The target is a putative lambda recombination protein from a viral metagenome, and the sequence may be one domain of it: MLKSKRDALQSKSRLSKEESNGNLPRKKKQASKKTIKDRTWRAFSKYIRLRDCLKTTGTVTHGKCITCGKLLSITFCDAGHFVSRRYNSTLFDERNVHIQCRYCNRFLNGNLLEYRRQIIRLYGEGIDIELEDKATEITKLGVEDLTNIEKYYKIKVEEFIRGVE

The starting design is a 67-residue, three-helix minibinder: MTEEEIEELLDKFVAVTEKLKEEGVSADVKFEGLSEWNQLEDILDDPDSNASPELKERIEKFLNYLG

Predicted complex (target, then binder):
Amino acid sequence: MLKSKRDALQSKSRLSKEESNGNLPRKKKQASKKTIKDRTWRAFSKYIRLRDCLKTTGTVTHGKCITCGKLLSITFCDAGHFVSRRYNSTLFDERNVHIQCRYCNRFLNGNLLEYRRQIIRLYGEGIDIELEDKATEITKLGVEDLTNIEKYYKIKVEEFIRGVE
Amino acid sequence: MTEEEIEELLDKFVAVTEKLKEEGVSADVKFEGLSEWNQLEDILDDPDSNASPELKERIEKFLNYLG
């Protein structure tokens, strides 16, 4: 595990310097961009799983894999991408991400031939090309952008859960 | 939260997820475990939590196991 080693090192270093600089209060540590991006992804993917469970089964507990249709529990599935996760412009595009079983996403590398067929069925002809073209756009996701996305999807998840109680 | 309480939180969430894997679709099933899921994510991201590095590793592995 990577995070706890780095966090401990940073904390120890900054505490020892605080007293030597005595005249000004130190700015509080902020989470790294990677940490914020990970939090944002977790919030987004939880929303995607809820969306697709409701869409494909009418429940908040189970959904169907976008590519093979296998029934998946919301807590044992992937949020799989049509266009690769490496492109910021499509990373949090709701049309680009759907619930997917581990076999299709991990062993079949996304099962992209079938994925393409399914997004065309869901969103119409040309969506595949539109998403692929969008991926070529330069998009910067700064800390503020990511934080806003995280907040947005946390709220949407809470609203989903409250609405189906 | 103490480290023991965090470990109990993880164990509870693990049990909830295994139950969901075994259950079929039911219109009356509520999503139990959302609070535990959110708390475990917050603990993982909190450098000031009482979770040992070993417990944080268990939490991260399990959350990654979920997808």

The site combines basic helical residues of the target (R39, R42, K46, R49), a nonpolar stretch of another helix (V157, I161), and loops and strands around T61, H62 and I74 to C77. All structures and binding effects are computational predictions, with no experimental measurement behind them. Each variant is compared with the parent sequence, the best design up to that point.

## Variant 1

Replacing F with R at position 31, in the binder's second helix, makes the design rank far worse. F31 rests against target I74 and T75, whereas the variant has no reliable bound arrangement. A long, charged side chain probably suits this largely nonpolar contact poorly.

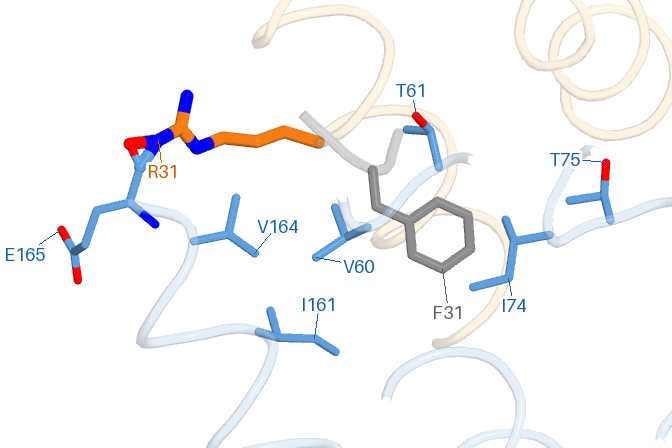
F to R at position 31 near target T61, I74 and T75, with the old side chain gray, the new one orange and target residues blue. Each close-up shows one of several predicted models, with close polar atoms joined by dashes; the discussion ignores those that don't recur across predictions.

## Variant 2

With L to F at position 20 and E to L at position 60, the modelled interface deteriorates. Binder F20, in the first helix, keeps leucine's packing on target T61 and backbone hydrogen bond to H62, and adds contact with T75. Position 60, previously without a stable contact, now grazes target R42. These contacts do not explain the decline.

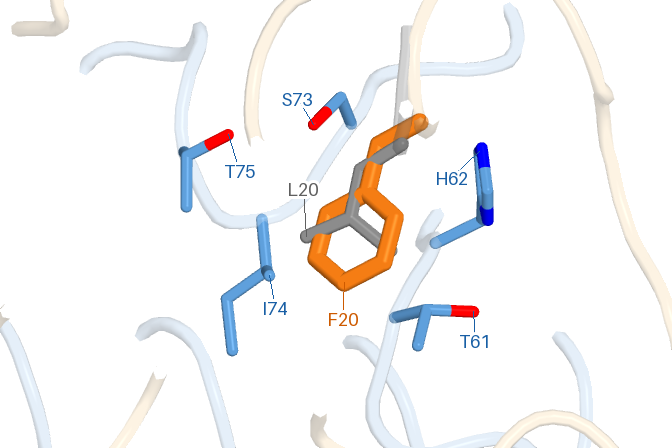
L to F at position 20, with target T61, H62 and T75.

## Variant 3

The replacements F to L at position 31 and E to A at position 41 sharply reduce predicted binding. The model cannot place this binder with confidence. Leucine offers target I74 and T75 less surface, and alanine cannot form the salt bridge that binder E41 makes with target K46. Either change could be responsible.

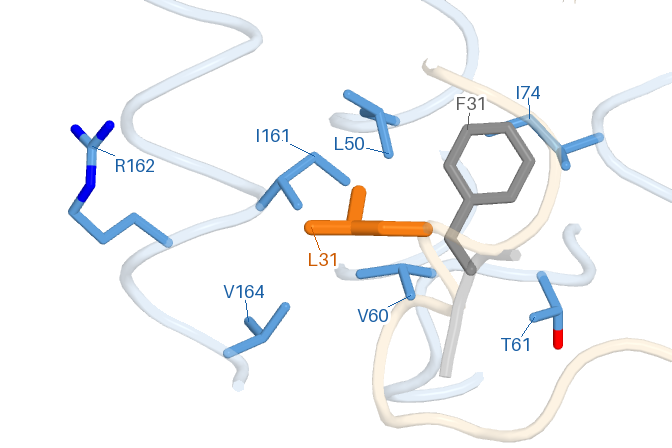
F to L at position 31, overlaid on the parent's pose, with target V60, T61, I74 and I161.

## Variant 4

Combining K to Y at position 21 with P to L at position 53 gives a design much less likely to bind, by the model. Binder K21 lies against target F76, while P53, in the third helix, has no persistent contact. No dependable complex emerges, so disturbed packing at F76 cannot be separated from an effect on the binder's fold.

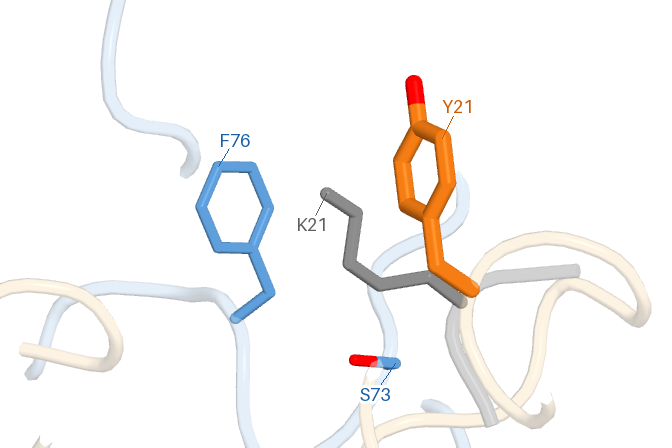
K to Y at position 21, overlaid on the parent's pose, with target S73 and F76.

## Variant 5

The replacement W to Y at position 37 ranks far worse. In the parent sequence, this second-helix tryptophan packs against target K46, R49 and T75; with tyrosine, the binding mode becomes uncertain. The broad indole ring may cover the long basic side chains in a way that a smaller ring cannot.

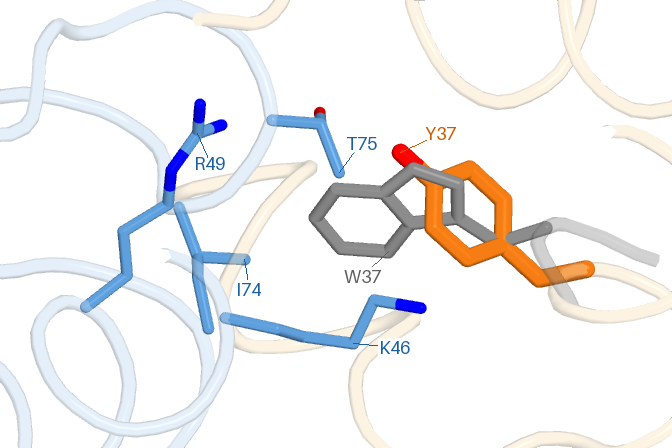
W to Y at position 37, overlaid on the parent's pose, with target K46, R49 and T75.

## Variant 6

When F to V at position 31 accompanies D to A at position 45, predicted binding falls steeply. No well-defined complex is obtained. The pair removes both the ring that meets target I74 and T75 and the carboxylate that pairs with target R42, and their effects cannot be separated.

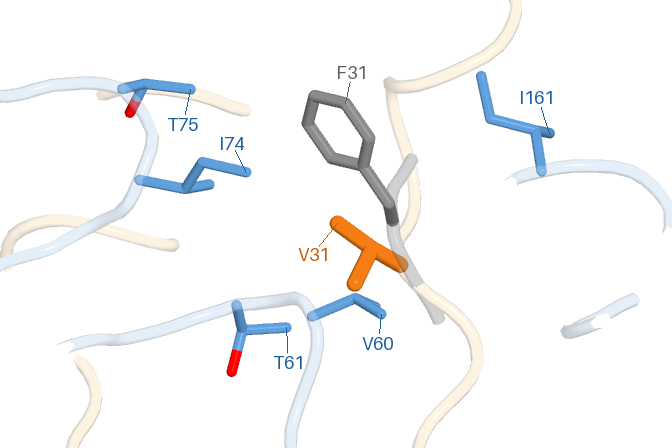
F to V at position 31, with target T61, I74 and T75.

## Variant 7

With E to I at position 41 and D to E at position 45, the modelled interface deteriorates severely. The binder's placement is unresolved. Isoleucine gives up the salt bridge to target K46, while glutamate keeps the charge that pairs with target R42 but extends its reach. Lost charge or altered geometry could account for the result.

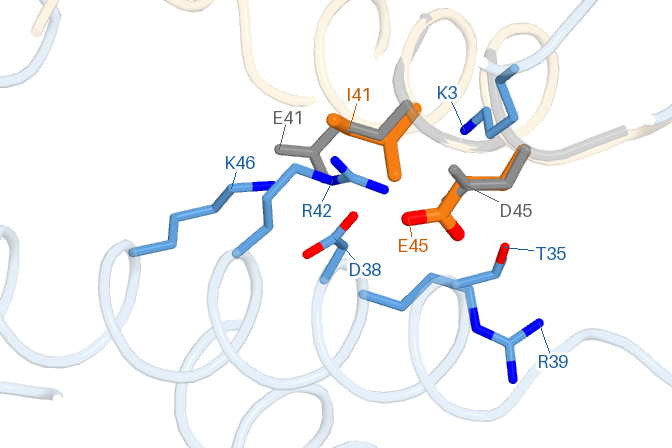
E to I at position 41 and D to E at position 45, overlaid on the parent's pose, with target R39, R42 and K46.

## Variant 8

Changing E to R at position 23, in the binder's first loop, greatly reduces predicted binding. The variant does not settle convincingly on the target. E23 forms only a backbone hydrogen bond with target H62, which does not explain so large an effect. Charge reversal may be unfavorable against this generally basic target.

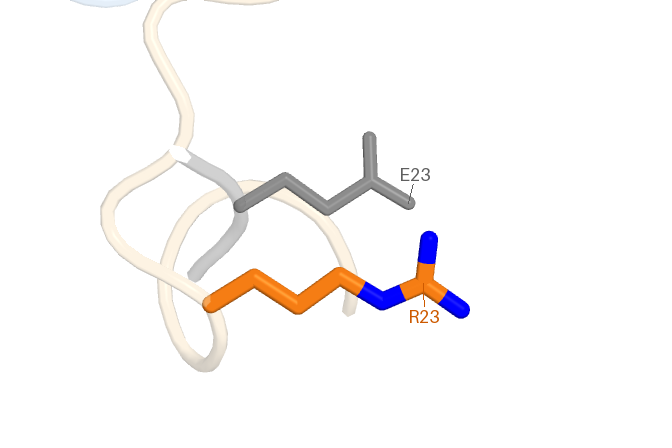
E to R at position 23, overlaid on the parent's pose, with no target residue close enough to be drawn.

## Variant 9

After the replacement N to H at position 38, the design ranks far worse. Binder N38, in the second helix, hydrogen-bonds to target K46, and the histidine variant yields no trustworthy pose. The bulkier ring may be unable to accept that bond in the same geometry.

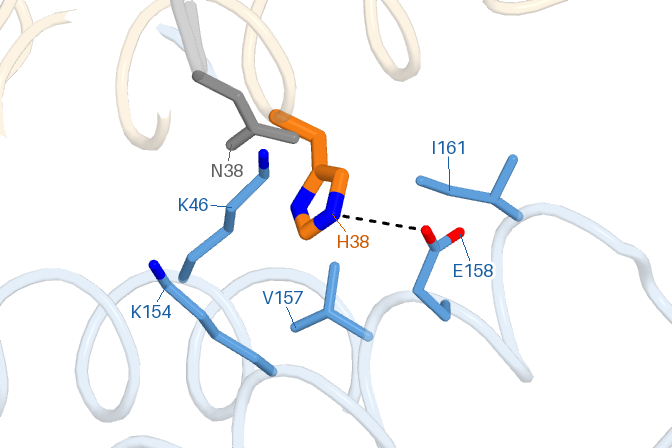
N to H at position 38, with target K46, K154, V157 and I161.

## Variant 10

A design carrying F to N at position 31 and G to D at position 67 is less likely to bind, by the model. Binder N31 leaves target I74 and T75 and only brushes V60, V164 and E165. The terminal D67 forms a salt bridge with target R49, where glycine made a backbone hydrogen bond. Binder L34 gains packing on target L50 and V60, but binder L66 loses its backbone bond to target C77. The losses apparently outweigh the gains.

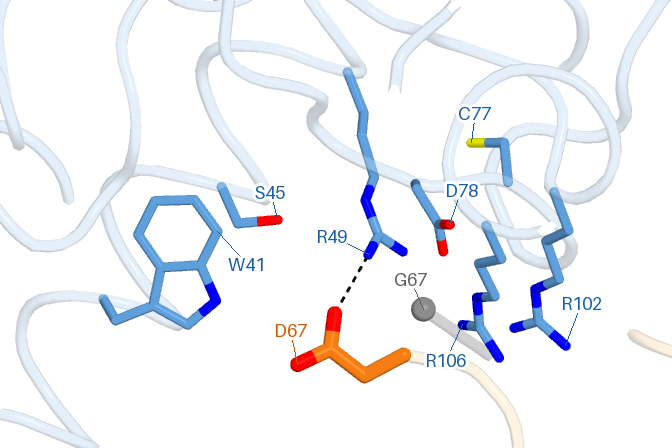
G to D at position 67, with target R49, C77 and R102.

## Variant 11

With E to D at position 41, predicted binding is improved. Glutamate packs against target R42 and forms a salt bridge with K46, whereas aspartate pairs ionically with both. The shorter side chain appears to hold the same charge in a better place between them. This variant becomes the parent sequence.

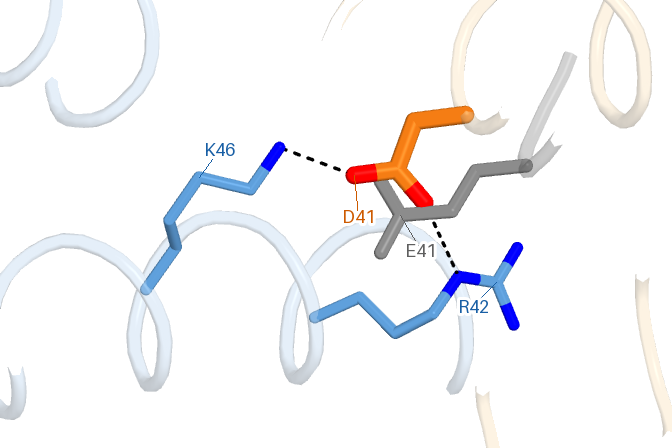
E to D at position 41, with target R42 and K46.

## Variant 12

Together, E to P at position 23 and D to A at position 45 rank worse. Binder P23 loses the backbone bond to target H62, and nearby V25 loses contact with target L71. Binder A45 still touches target R39 but gives up aspartate's salt bridges to R42 and K154. Removing an acid from the vicinity of target E150 evidently does not offset the combined losses.

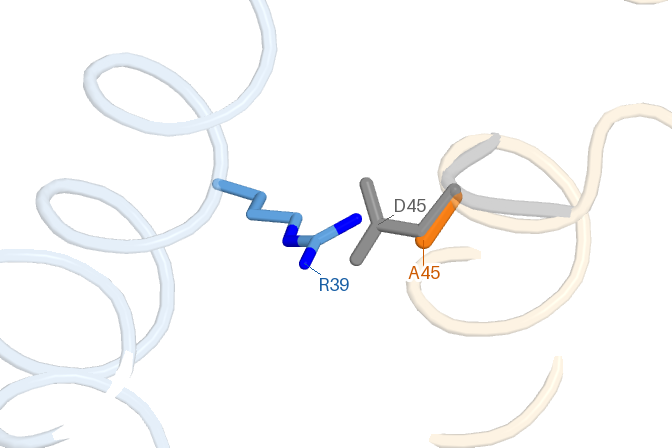
D to A at position 45, with the parent binder overlaid on the new pose and target R39 drawn.

## Variant 13

With K to A at position 30 and S to R at position 35, both in the second helix, the modelled interface improves. Binder A30 packs on target V60 and T61, where lysine only skimmed T61. Neither serine nor arginine at position 35 makes a lasting contact.

The binder also shifts. Its L20 gains a backbone bond to target S73, E22 takes over the bond to target H62 from E23, and E23 replaces V25 against target L71, with V25 also leaving H62. The small alanine may allow a closer approach, but neither replacement is isolated. Both are carried forward.

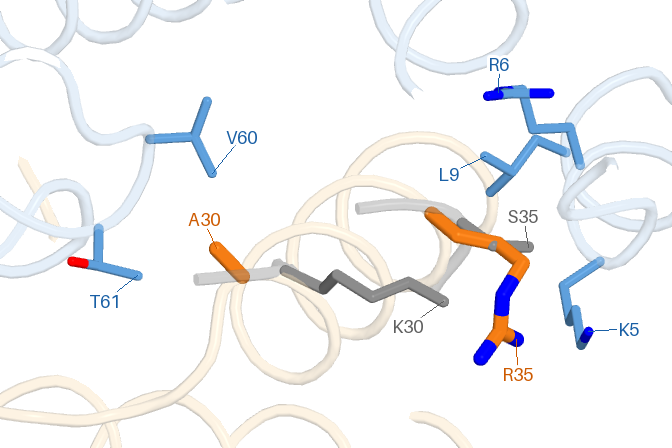
K to A at position 30 and S to R at position 35, with the parent binder overlaid on the new pose and target V60 and T61 drawn.

## Variant 14

Replacing L with A at position 34 reduces predicted binding drastically. Binder L34, in the second helix, rests on target I161, and without it no credible complex is found. A methyl group is probably too short to maintain this hydrophobic contact.

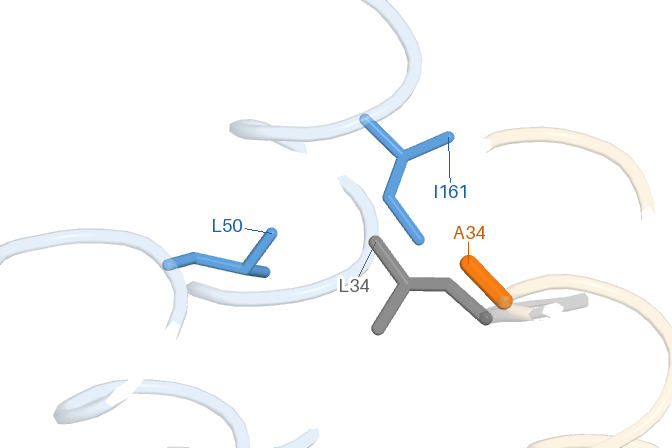
L to A at position 34, with target L50 and I161.

## Variant 15

The combination of T to A at position 17 and F to V at position 31 ranks better. Binder A17, in the first helix, keeps the packing on target T75 and adds a backbone hydrogen bond to it. Binder F31, which by now lies on target V60, I161 and V164, gives way to a valine that touches E165.

Binder L34 gains target L50 and V60, and binder R35 forms a salt bridge with target E158, although A30 loses its contacts. The smaller side chains may let the helices reseat. Valine at position 31 fared differently in variant 6, with another partner replacement and parent sequence, so its effect may depend on context. Both replacements are retained.

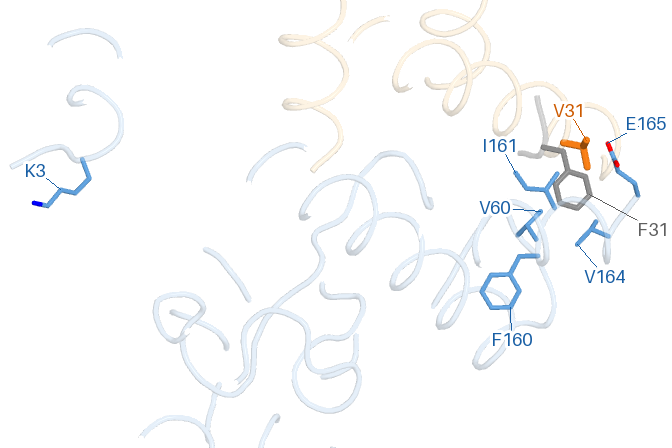
F to V at position 31, with target V60, I161, V164 and E165.

## Variant 16

With L to F at position 34 and P to A at position 47, the design is far less likely to bind, by the model. No pose is well supported. Binder L34 fits among target L50, V60 and I161, where a rigid ring may be too large. The loop residue P47 only grazes target K28, but its replacement could also contribute.

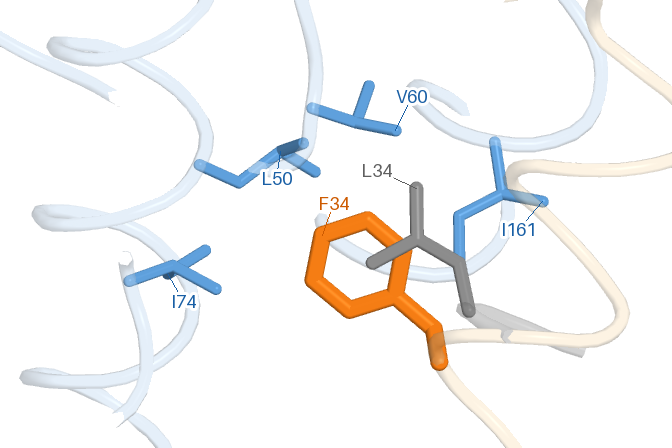
L to F at position 34, with target L50, V60 and I161.

## Variant 17

On changing R to S at position 35, the modelled interface deteriorates greatly. Binder R35 forms salt bridges with target E158 and E165 and lies along I161, whereas serine retains only a faint contact with I161. Binder L34 also loses target V60, and binder D45 its bridge to target K154. New packing by binder A17 on F76 and A30 on V60 and T61 does not compensate. Arginine, initially without a stable partner, appears to have become an anchor.

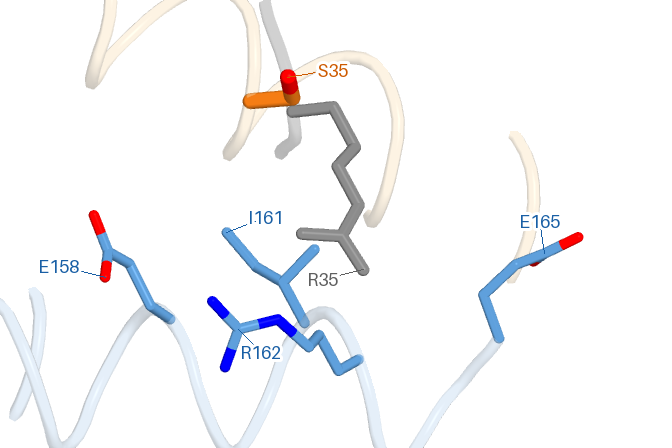
R to S at position 35, with target E158, I161 and E165.

## Final design

The best design overall is variant 15: MTEEEIEELLDKFVAVAEKLKEEGVSADVAVEGLREWNQLDDILDDPDSNASPELKERIEKFLNYLG

It carries T to A at position 17, K to A at 30, F to V at 31, S to R at 35 and E to D at 41. It ranks far better than the starting design, and its interface is predicted with confidence.

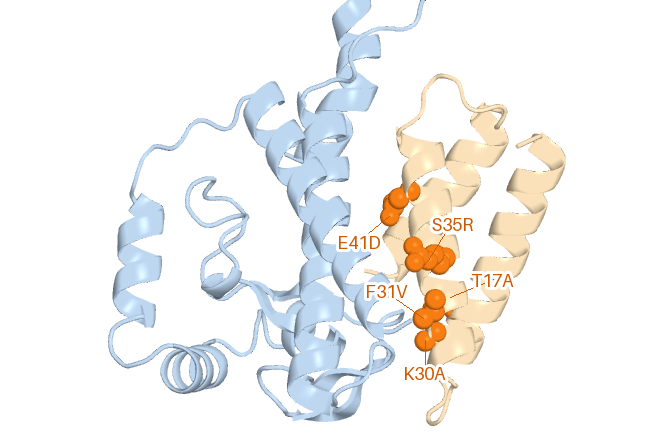
The final complex, with the target pale blue, the binder pale orange and side chains that differ from the start as orange spheres.

The predictions favor a second helix that matches both charged regions of the target. Binder D41, D42 and D45 face target R39, R42, K46 and K154, with aspartate preferred over glutamate at position 41, while binder R35 pairs with target E158 and E165. The same helix needs a medium aliphatic residue at position 34 for target L50, V60 and I161, tryptophan at 37 for K46, R49 and T75, and asparagine at 38 for K46.

Small residues at binder positions 17, 30 and 31 are favored in the final context, although none is tested alone. Binder L20 to E23, Y65 and L66 complete the interface through packing and backbone hydrogen bonds, mainly around target H62, T75, F76 and R102.

The predictions argue against arginine at binder positions 23 and 31 in the starting context, shortening L34 or R35, and substituting tyrosine for W37 or histidine for N38. Removing the acids at positions 41 and 45 or enlarging L34 also appears unfavorable, though that evidence comes only from paired replacements.